Mutating a minibinder against a GxxExxY protein

The target was a GxxExxY protein from Chloroflexota.

Target sequence: MWSAAILFRERKCMEATIQIRPVPQMNMAELTQLVIAAAENIFAEIGPGFETQIYQRALGLELESQDFEFHREVWIDLFYRNQRVGHKRVDFVIGDLMLLVKSQEKLEAMDEIQAHTFLRNAGCEAGLIFNFGSTQLEIKHIEK

Starting binder sequence: MTEEEFEKNEEDFRELYEIFQKYFPSDEGEDGISEEDYDIAKEKFKKIYKLFVEAGLIKKRSSKNGRNPGFDEYQRKKTYKILEELLKAAA

A model of the two together, with the target as the first chain:
């Protein structure tokens, strides 16, 4: 009699197209430049003003072409007095770099304030906010 | 996973599967998940994902300094798919 573990191992082997990648080996400055270049390519090709998920998917394709691991749509908890009071979803995490994707008229001060909150709760060292909704690609870099 | 391990955890598997089935998969994803369902899903997912990694059903992914950045879309989708297959096989 085959156990569920044996059955699933055989199926996984037959469907083994999963790519396991290392964390990024480059420093933060190099990783930041790489991601910014990807966002510039997306903006040049697609142009501004579409729904955020279009740019999120395009960025996912750009990152998938690289040789390092990244994480999409990461749930993070928000805490007050060590109690969870809510949750948010961060668009990307790559090593210690968090990415947030926007498609709005312009980046506002509130976006940066909220991004710092996300950065602390995600446990990342730095973040990039991309706004694809203006006539120029807007980029804001935040640090812990 | 052995049949005994499945039976021991079957209620947790069904509960997480039913929550995921309500909200996932879609392009809007889990945007509408209630905080009550989120709390249950996160608690059950932590346990179930660990069991699936230990059983060899999911490979542990690379992370910075061993840190898991929280459960991401891949981890949720893979877990959801495995739960569906286990629960179908038990039917």
């Amino acid at each position: 009699m085959w156990s569920a573990a044996i059955l699933f191992r055989e199926r996984k082997c037959m469907e083994a197209t999963i790519q396991i990648r290392p964390v990024p080996q480059m420093n933060m400055a190099e990783l930041t430049q790489l991601v910014i270049a990807a966002a510039e390519n997306i903006f040049a090709e697609i142009g501004p003003g579409f729904e955020t998920q279009i740019y999120q998917r395009a960025l996912g394709l750009e990152l998938e072409s690289q040789d390092f691991e990244f994480h999409r749509e990461v749930w993070i908890d928000l805490f007050y007095r060590n109690q969870r009071v809510g949750h948010k979803r961060v668009d990307f995490v790559i090593g210690d770099l968090m990415l947030l994707v926007k498609s709005q008229e312009k980046l506002e001060a509130m976006d940066e304030i909220q991004a710092h909150t996300f950065l602390r709760n995600a446990g990342c060292e730095a973040g990039l906010i991309f706004n694809f909704g203006s006539t120029q690609l807007e980029i804001k870099h935040i640090e812990k | 996973m052995t049949e005994e391990e499945f039976e021991k955890n079957e209620e947790d598997f069904r509960e997480l599967y039913e929550i995921f089935q309500k909200y996932f998969p879609s392009d809007e994803g889990e945007d509408g998940i209630s905080e009550e369902d989120y709390d249950i899903a996160k608690e059950k997912f932590k346990k179930i994902y660990k069991l699936f990694v230990e059983a060899g059903l999911i490979k542990k992914r690379s992370s910075k300094n061993g840190r898991n950045p929280g459960f991401d879309e891949y981890q949720r989708k893979k877990t959801y798919k495995i739960l569906e297959e286990l629960l179908k096989a038990a039917a």

All structures and binding effects described here were predicted by computation, and none was measured.

The first variant, p.Lys42Glu in the binder's second helix, ranked lower than the starting design, which remained the baseline (the best design so far). Lys42 had formed a salt bridge with target Asp77, whereas glutamate put a negative charge beside that carboxylate. The pose shifted, and Glu42 paired with target Arg84 while binder Glu35 lost its own bridge to that arginine. The new pairing apparently could not make up for the repulsion and the lost bridges.

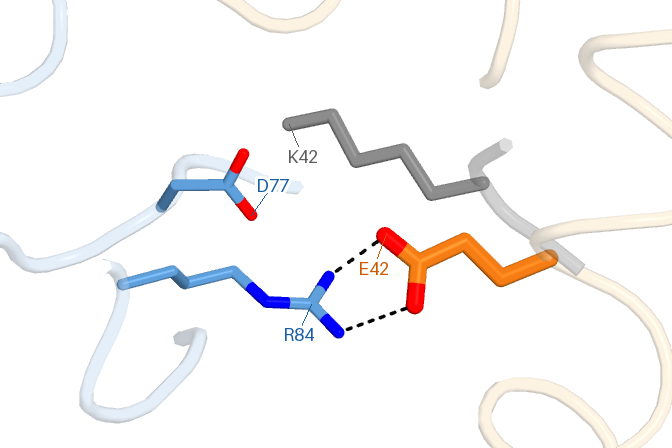
The p.Lys42Glu site with target Asp77 and Arg84, showing the old side chain in gray, the new one in orange and target residues in blue. Each close-up shows one of several predicted models, with close polar atoms joined by dashes; the description keeps to bonds found in a majority of the models.

In the same helix, p.Tyr38Leu scored below the baseline. Tyr38 had rested against target Trp75, Arg84 and His87 and hydrogen-bonded to Asp77. Leucine, shorter and without a hydroxyl, kept only the Trp75 and His87 contacts, suggesting that this site rewarded tyrosine's reach and polar tip.

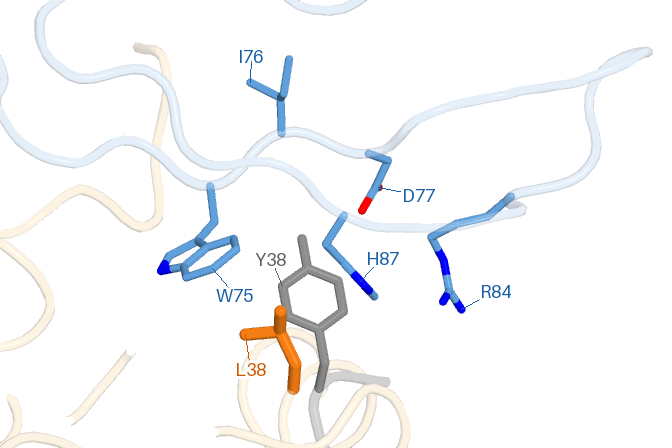
The p.Tyr38Leu site with target Trp75, Ile76, Asp77, Arg84 and His87.

The loop mutation p.Gly70Ser ranked about level with the baseline and was not kept. Like glycine, serine only grazed target Val74 and Trp75, so its added hydroxyl seemed to find no useful partner.

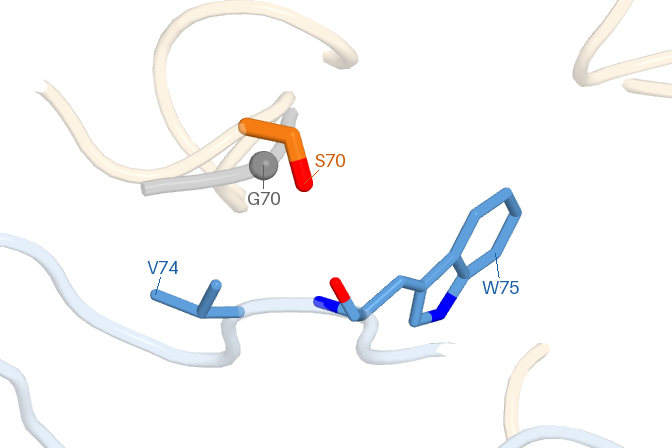
The p.Gly70Ser site beside target Val74 and Trp75.

With p.Ala55Ile, in the second helix, the ranking was essentially unchanged, and alanine stayed. Ala55 had made no consistent contact, and the larger isoleucine merely brushed target Lys12, probably burying too little surface to matter.

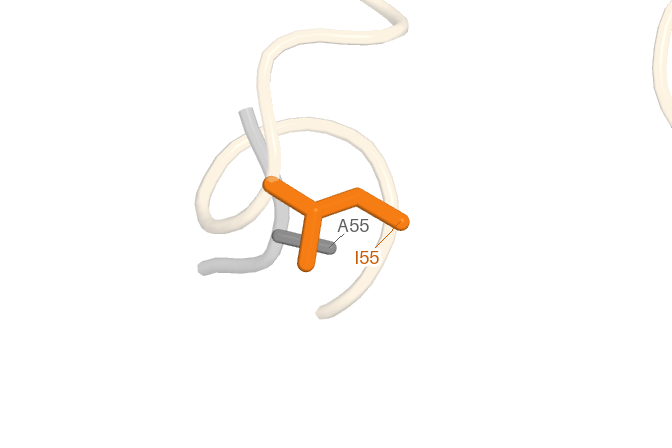
The old and new side chains of p.Ala55Ile.

The loop variant p.Asp72Tyr ranked far lower than the baseline. Asp72 had hydrogen-bonded to target His71 and lain against both His71 and Val74. With tyrosine, the binder could not be placed reliably on the target, leaving no new contacts to interpret. A bulky, neutral ring may have been a poor substitute for a compact carboxylate.

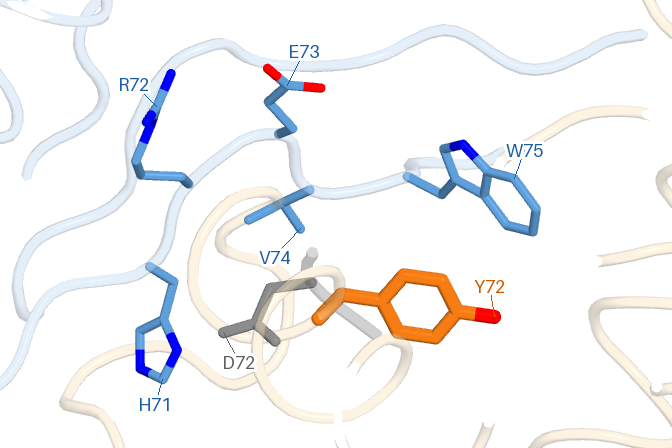
The p.Asp72Tyr variant laid onto the earlier pose, with target His71, Arg72, Glu73, Val74 and Trp75.

Back in the second helix, p.Phe45Leu scored above the starting design and became the new baseline. Phe45 had had no stable contact with the target, while leucine lightly touched target Trp75. Elsewhere, binder Arg67 lost a hydrogen bond to the backbone of target Gly123. The smaller hydrophobic side chain may have fitted better beside the indole ring, although so light a contact was only a partial explanation.

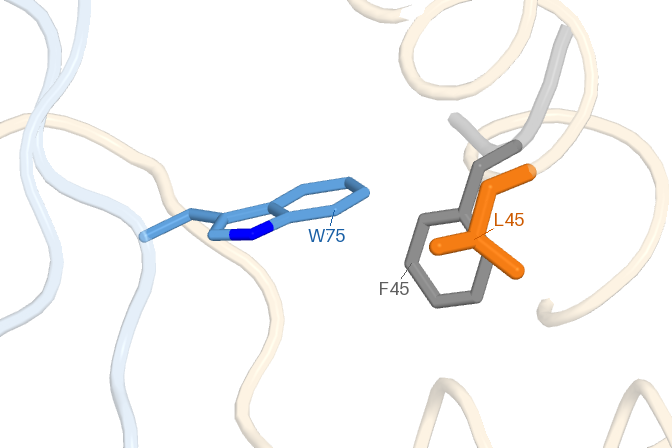
The p.Phe45Leu site with target Trp75.

On this baseline, the loop mutation p.Lys64Asn ranked lower. Lys64 had leaned on target Gly95, whereas asparagine only skimmed Val74 and Val93. The pose moved, and although new contacts formed elsewhere, binder Glu30 lost its salt bridge to target Arg89 and binder Arg76 its hydrogen bond to the backbone of target Glu73. The long lysine may have helped to hold the loop in position.

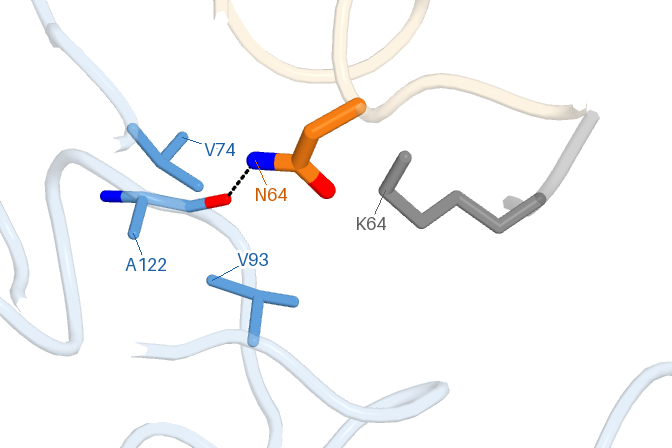
The p.Lys64Asn site with target Val74, Val93 and Ala122, the old binder laid onto the new pose.

A charge reversal in the same loop, p.Arg61Glu, scored on a par with the baseline and was not adopted. Arg61 had made a salt bridge with target Glu69 and a hydrogen bond to the backbone of target Phe70. Glutamate gave these up and scarcely reached Glu69 and His71. Such polar contacts can contribute less than they appear to, since water competes for the same groups.

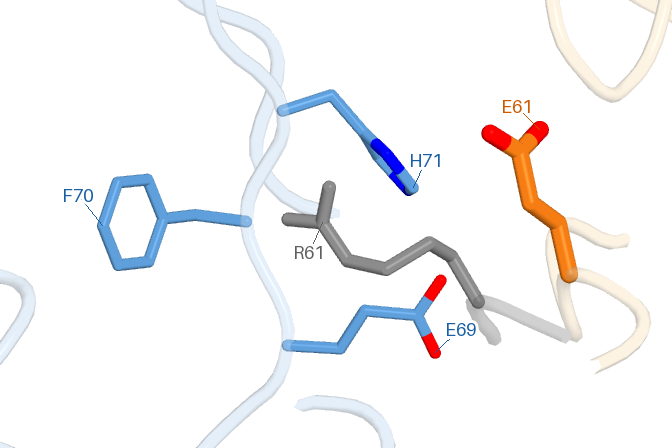
The p.Arg61Glu site with target Glu69, Phe70 and His71.

Further along the loop, p.Asn68Glu made no clear difference to the ranking and was left behind. Neither side chain engaged the target steadily. A salt bridge appeared between binder Lys64 and target Asp96, but brought no evident benefit.

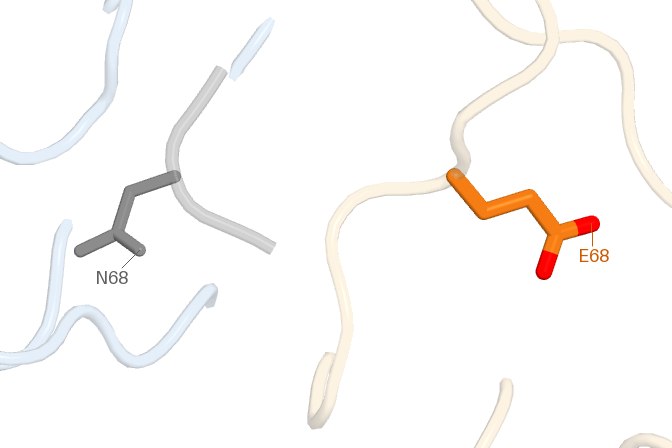
The p.Asn68Glu site, with the old binder superimposed on the new pose.

Lengthening a loop carboxylate with p.Asp72Glu gave a variant that scored below the baseline. Aspartate's hydrogen bond and packing with target His71 gave way to glancing contact with target Glu73 and Val74, and binder Glu30 lost its bridge to target Arg89. Because the charge was preserved, the result pointed to side-chain length as important here.

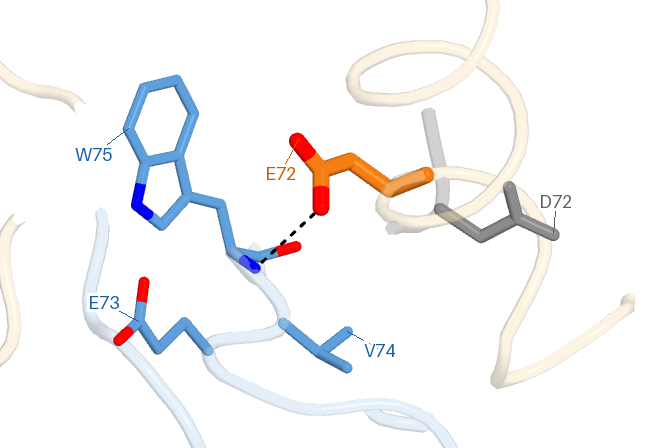
The p.Asp72Glu site with target Glu73, Val74 and Trp75, the old binder laid onto the new pose.

The loop variant p.Gly70Phe ranked roughly equal to the baseline, so glycine was retained. Where glycine had hardly met the target, the phenyl ring settled against target Val74, Ile76, Val93 and Ala122. This hydrophobic patch was a reasonable chemical match, and the contacts did not explain why covering it brought no gain.

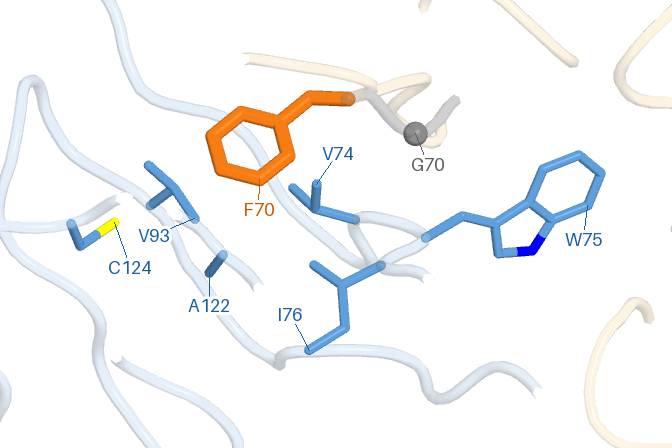
The p.Gly70Phe site with target Val74, Trp75, Ile76, Val93, Ala122 and Cys124.

Near the end of the third helix, p.Ala89Asn scored about the same as the baseline and was not kept. Alanine's contact with target Ala4 was exchanged for one with target Trp2, and binder Leu86 parted from target Phe8. The exact contacts with the target's N-terminal helix seemed to matter little.

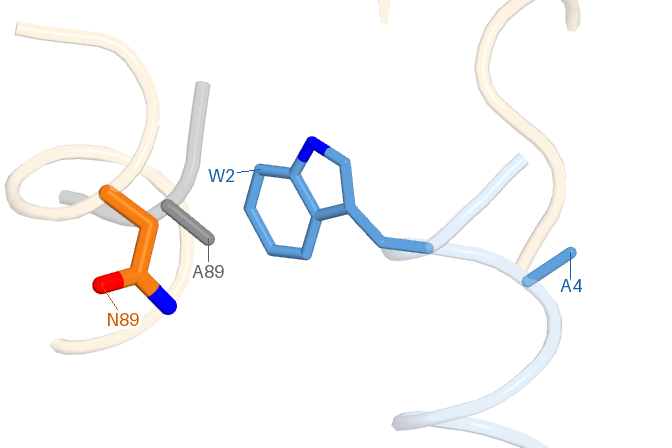
The p.Ala89Asn site with target Trp2 and Ala4.

The loop mutation p.Phe71Gln scored far below the baseline. The backbone of Phe71 had hydrogen-bonded to the backbone of target Trp75, but Gln71 held no lasting contact. In the shifted pose, binder Glu30 and Asp31 also lost their salt bridges to target Arg89. Glutamine has the same backbone groups as phenylalanine, so the aromatic side chain probably helped to present the main chain for pairing.

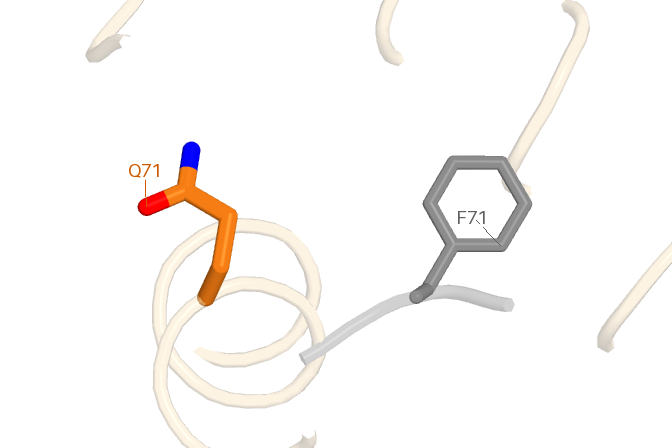
The p.Phe71Gln site, with the old binder overlaid on the new pose.

In the first helix, p.Phe6Ala left the ranking about where it was and was not carried forward. Phe6 had lain against target Met1, while alanine made only faint contact with target Trp2 and Ala4. Losing a whole ring at no clear cost again suggested that the target's N-terminus was peripheral.

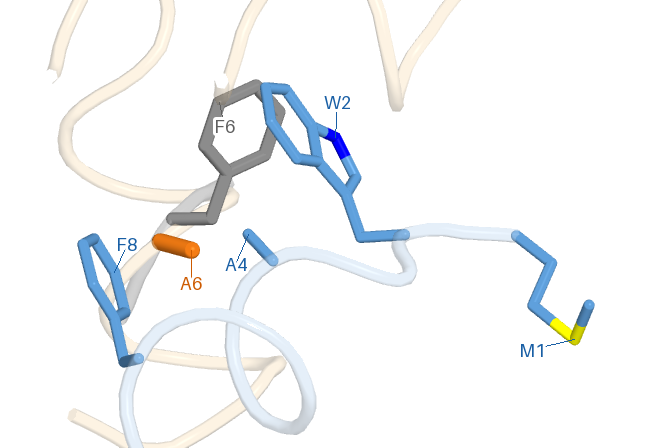
The p.Phe6Ala site with target Met1, Trp2, Ala4 and Phe8.

A charge reversal in the second helix, p.Glu35Arg, ranked much lower than the baseline. Glu35 had formed a salt bridge with target Arg84, sat against Gly86 and hydrogen-bonded to His87. No trustworthy bound arrangement emerged for the variant. A likely cause was that a long, positive side chain now faced Arg84, where a complementary carboxylate had been.

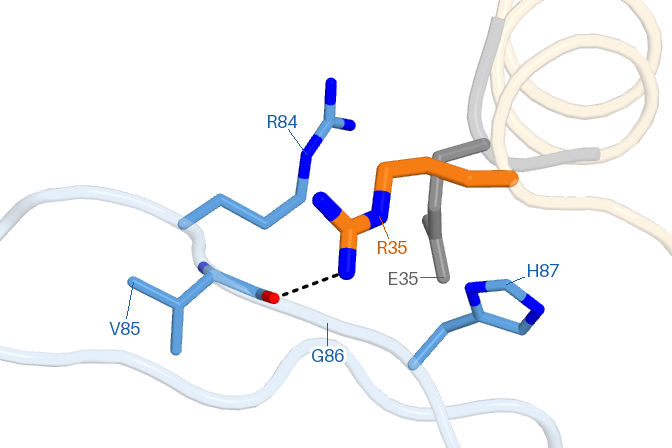
The p.Glu35Arg site with target Arg84, Val85, Gly86 and His87.

In the third helix, p.Tyr74Asp ranked higher and joined p.Phe45Leu in the baseline. Neither tyrosine nor aspartate contacted the target consistently, but the pose shifted. Binder Phe6, Leu57 and Lys59 gained contacts with target Trp2, Arg9 and Ala16, respectively, while binder Leu86 left target Phe8. The like charges of binder Glu73 and target Glu73 also moved apart. The benefit was presumably indirect, perhaps helped by the general preference for aspartate near the start of a helix.

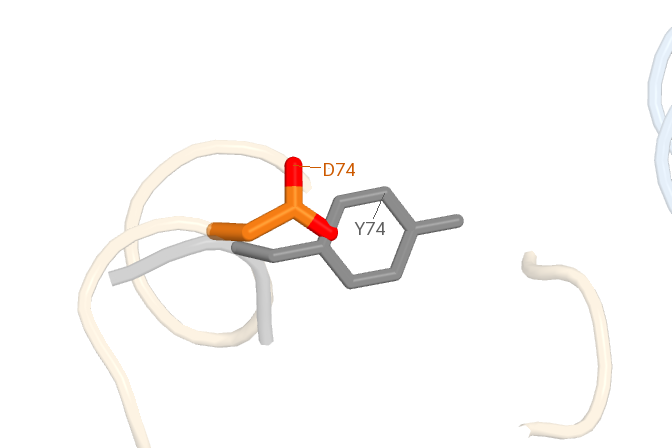
The old and new side chains of p.Tyr74Asp.

Later in that helix, p.Glu85Ala scored above the updated baseline and was carried forward too. Glu85 had formed a salt bridge with target Arg9, whereas alanine had no regular target partner, so the contacts did not account for the gain. Alanine's strong helix-forming tendency may have outweighed a dispensable charge pair.

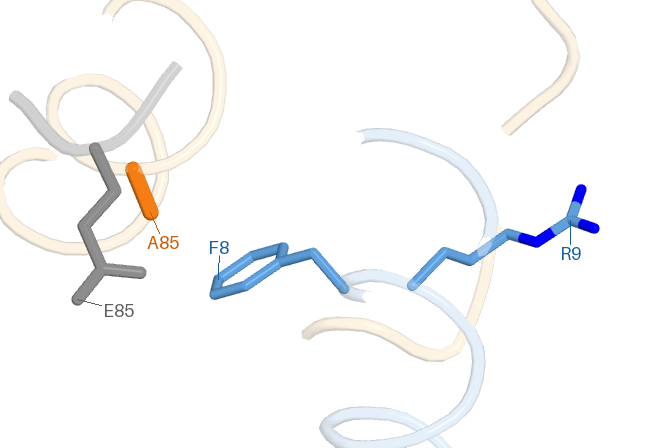
The p.Glu85Ala site with target Phe8 and Arg9.

Replacing a loop carboxylate with an amide, p.Asp72Asn, put the variant far below the baseline. Asp72 had still been hydrogen-bonded to and nestled against target His71, but asparagine made no persistent contact. The binder shifted, bringing its Phe24 against target Glu73 and Trp75 and losing contacts with target Ile20, Glu69 and Arg89. Since asparagine is close to aspartate in size, the carboxylate itself appeared to matter.

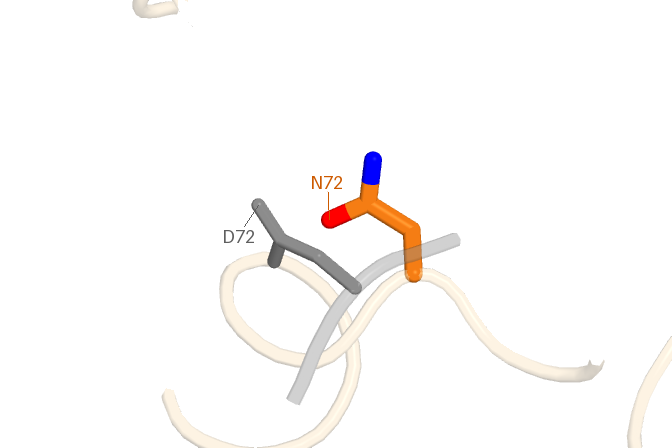
The p.Asp72Asn site, with the old binder laid onto the new pose.

The mutation p.Asp72Glu, repeated on the baseline that now included Asp74 and Ala85, ranked far lower. This time glutamate preserved the hydrogen bond and packing with target His71, yet binder Lys59, Ser62 and Pro69 lost their respective contacts with target Ile20, Pro22 and Val93. Reaching His71 was therefore not enough. The longer side chain may have done so only by displacing the surrounding loop.

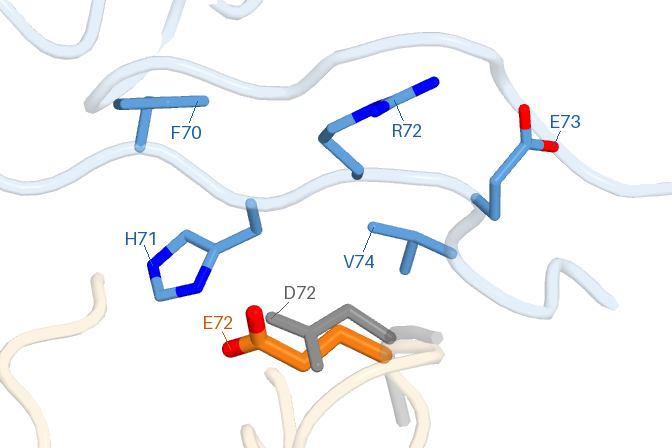
The p.Asp72Glu site with target Phe70, His71, Arg72, Glu73 and Val74.

The best design overall was p.Phe45Leu/p.Tyr74Asp/p.Glu85Ala. It ranked far higher than the starting design, and its interface was predicted with confidence.

Final binder sequence: MTEEEFEKNEEDFRELYEIFQKYFPSDEGEDGISEEDYDIAKEKLKKIYKLFVEAGLIKKRSSKNGRNPGFDEDQRKKTYKILEALLKAAA

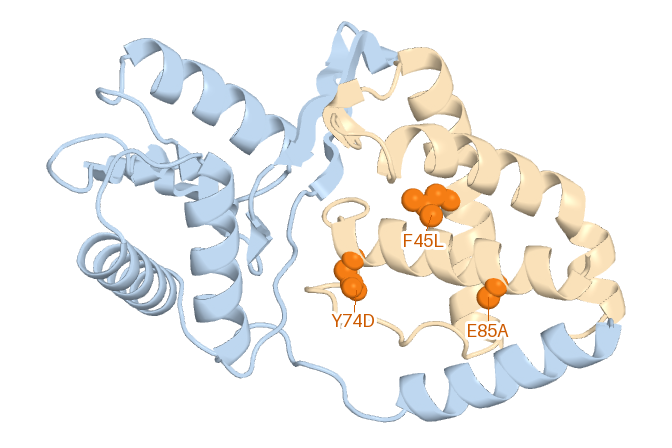
The whole final complex, with the target in pale blue, the binder in pale orange and the side chains that differ from the start as orange spheres.

The predictions favored a binder that held this target through two main regions. One was the second helix, which faced target Trp75, Asp77, Arg84 and His87. There they favored a carboxylate at binder position 35, tyrosine's ring and hydroxyl at 38, and a positive charge at 42. Leucine was preferred to phenylalanine at 45 and rested against target Trp75 in the final model. The changes to avoid were charge reversal at 35 or 42 and a smaller, purely hydrophobic side chain at 38.

The other region was the loop leading into the third helix, where binder Phe71 and Glu73 paired backbone to backbone with the target stretch from Arg72 to Trp75. The predictions favored keeping phenylalanine at binder position 71, lysine at 64 and especially aspartate at 72, opposite target His71. Tyrosine, asparagine and glutamate all ranked lower at 72, suggesting a need for both negative charge and short reach.

Outside these regions, the predictions favored aspartate at binder position 74 and alanine at 85, although neither contacted the target steadily, and they were indifferent to the substitutions tried at 6, 55 and 89. Loop positions 61, 68 and 70 were similarly tolerant, even when contacts were added or removed. Predicted binding improved when the anchoring side chains were left intact and positions with little or dispensable target contact were adjusted.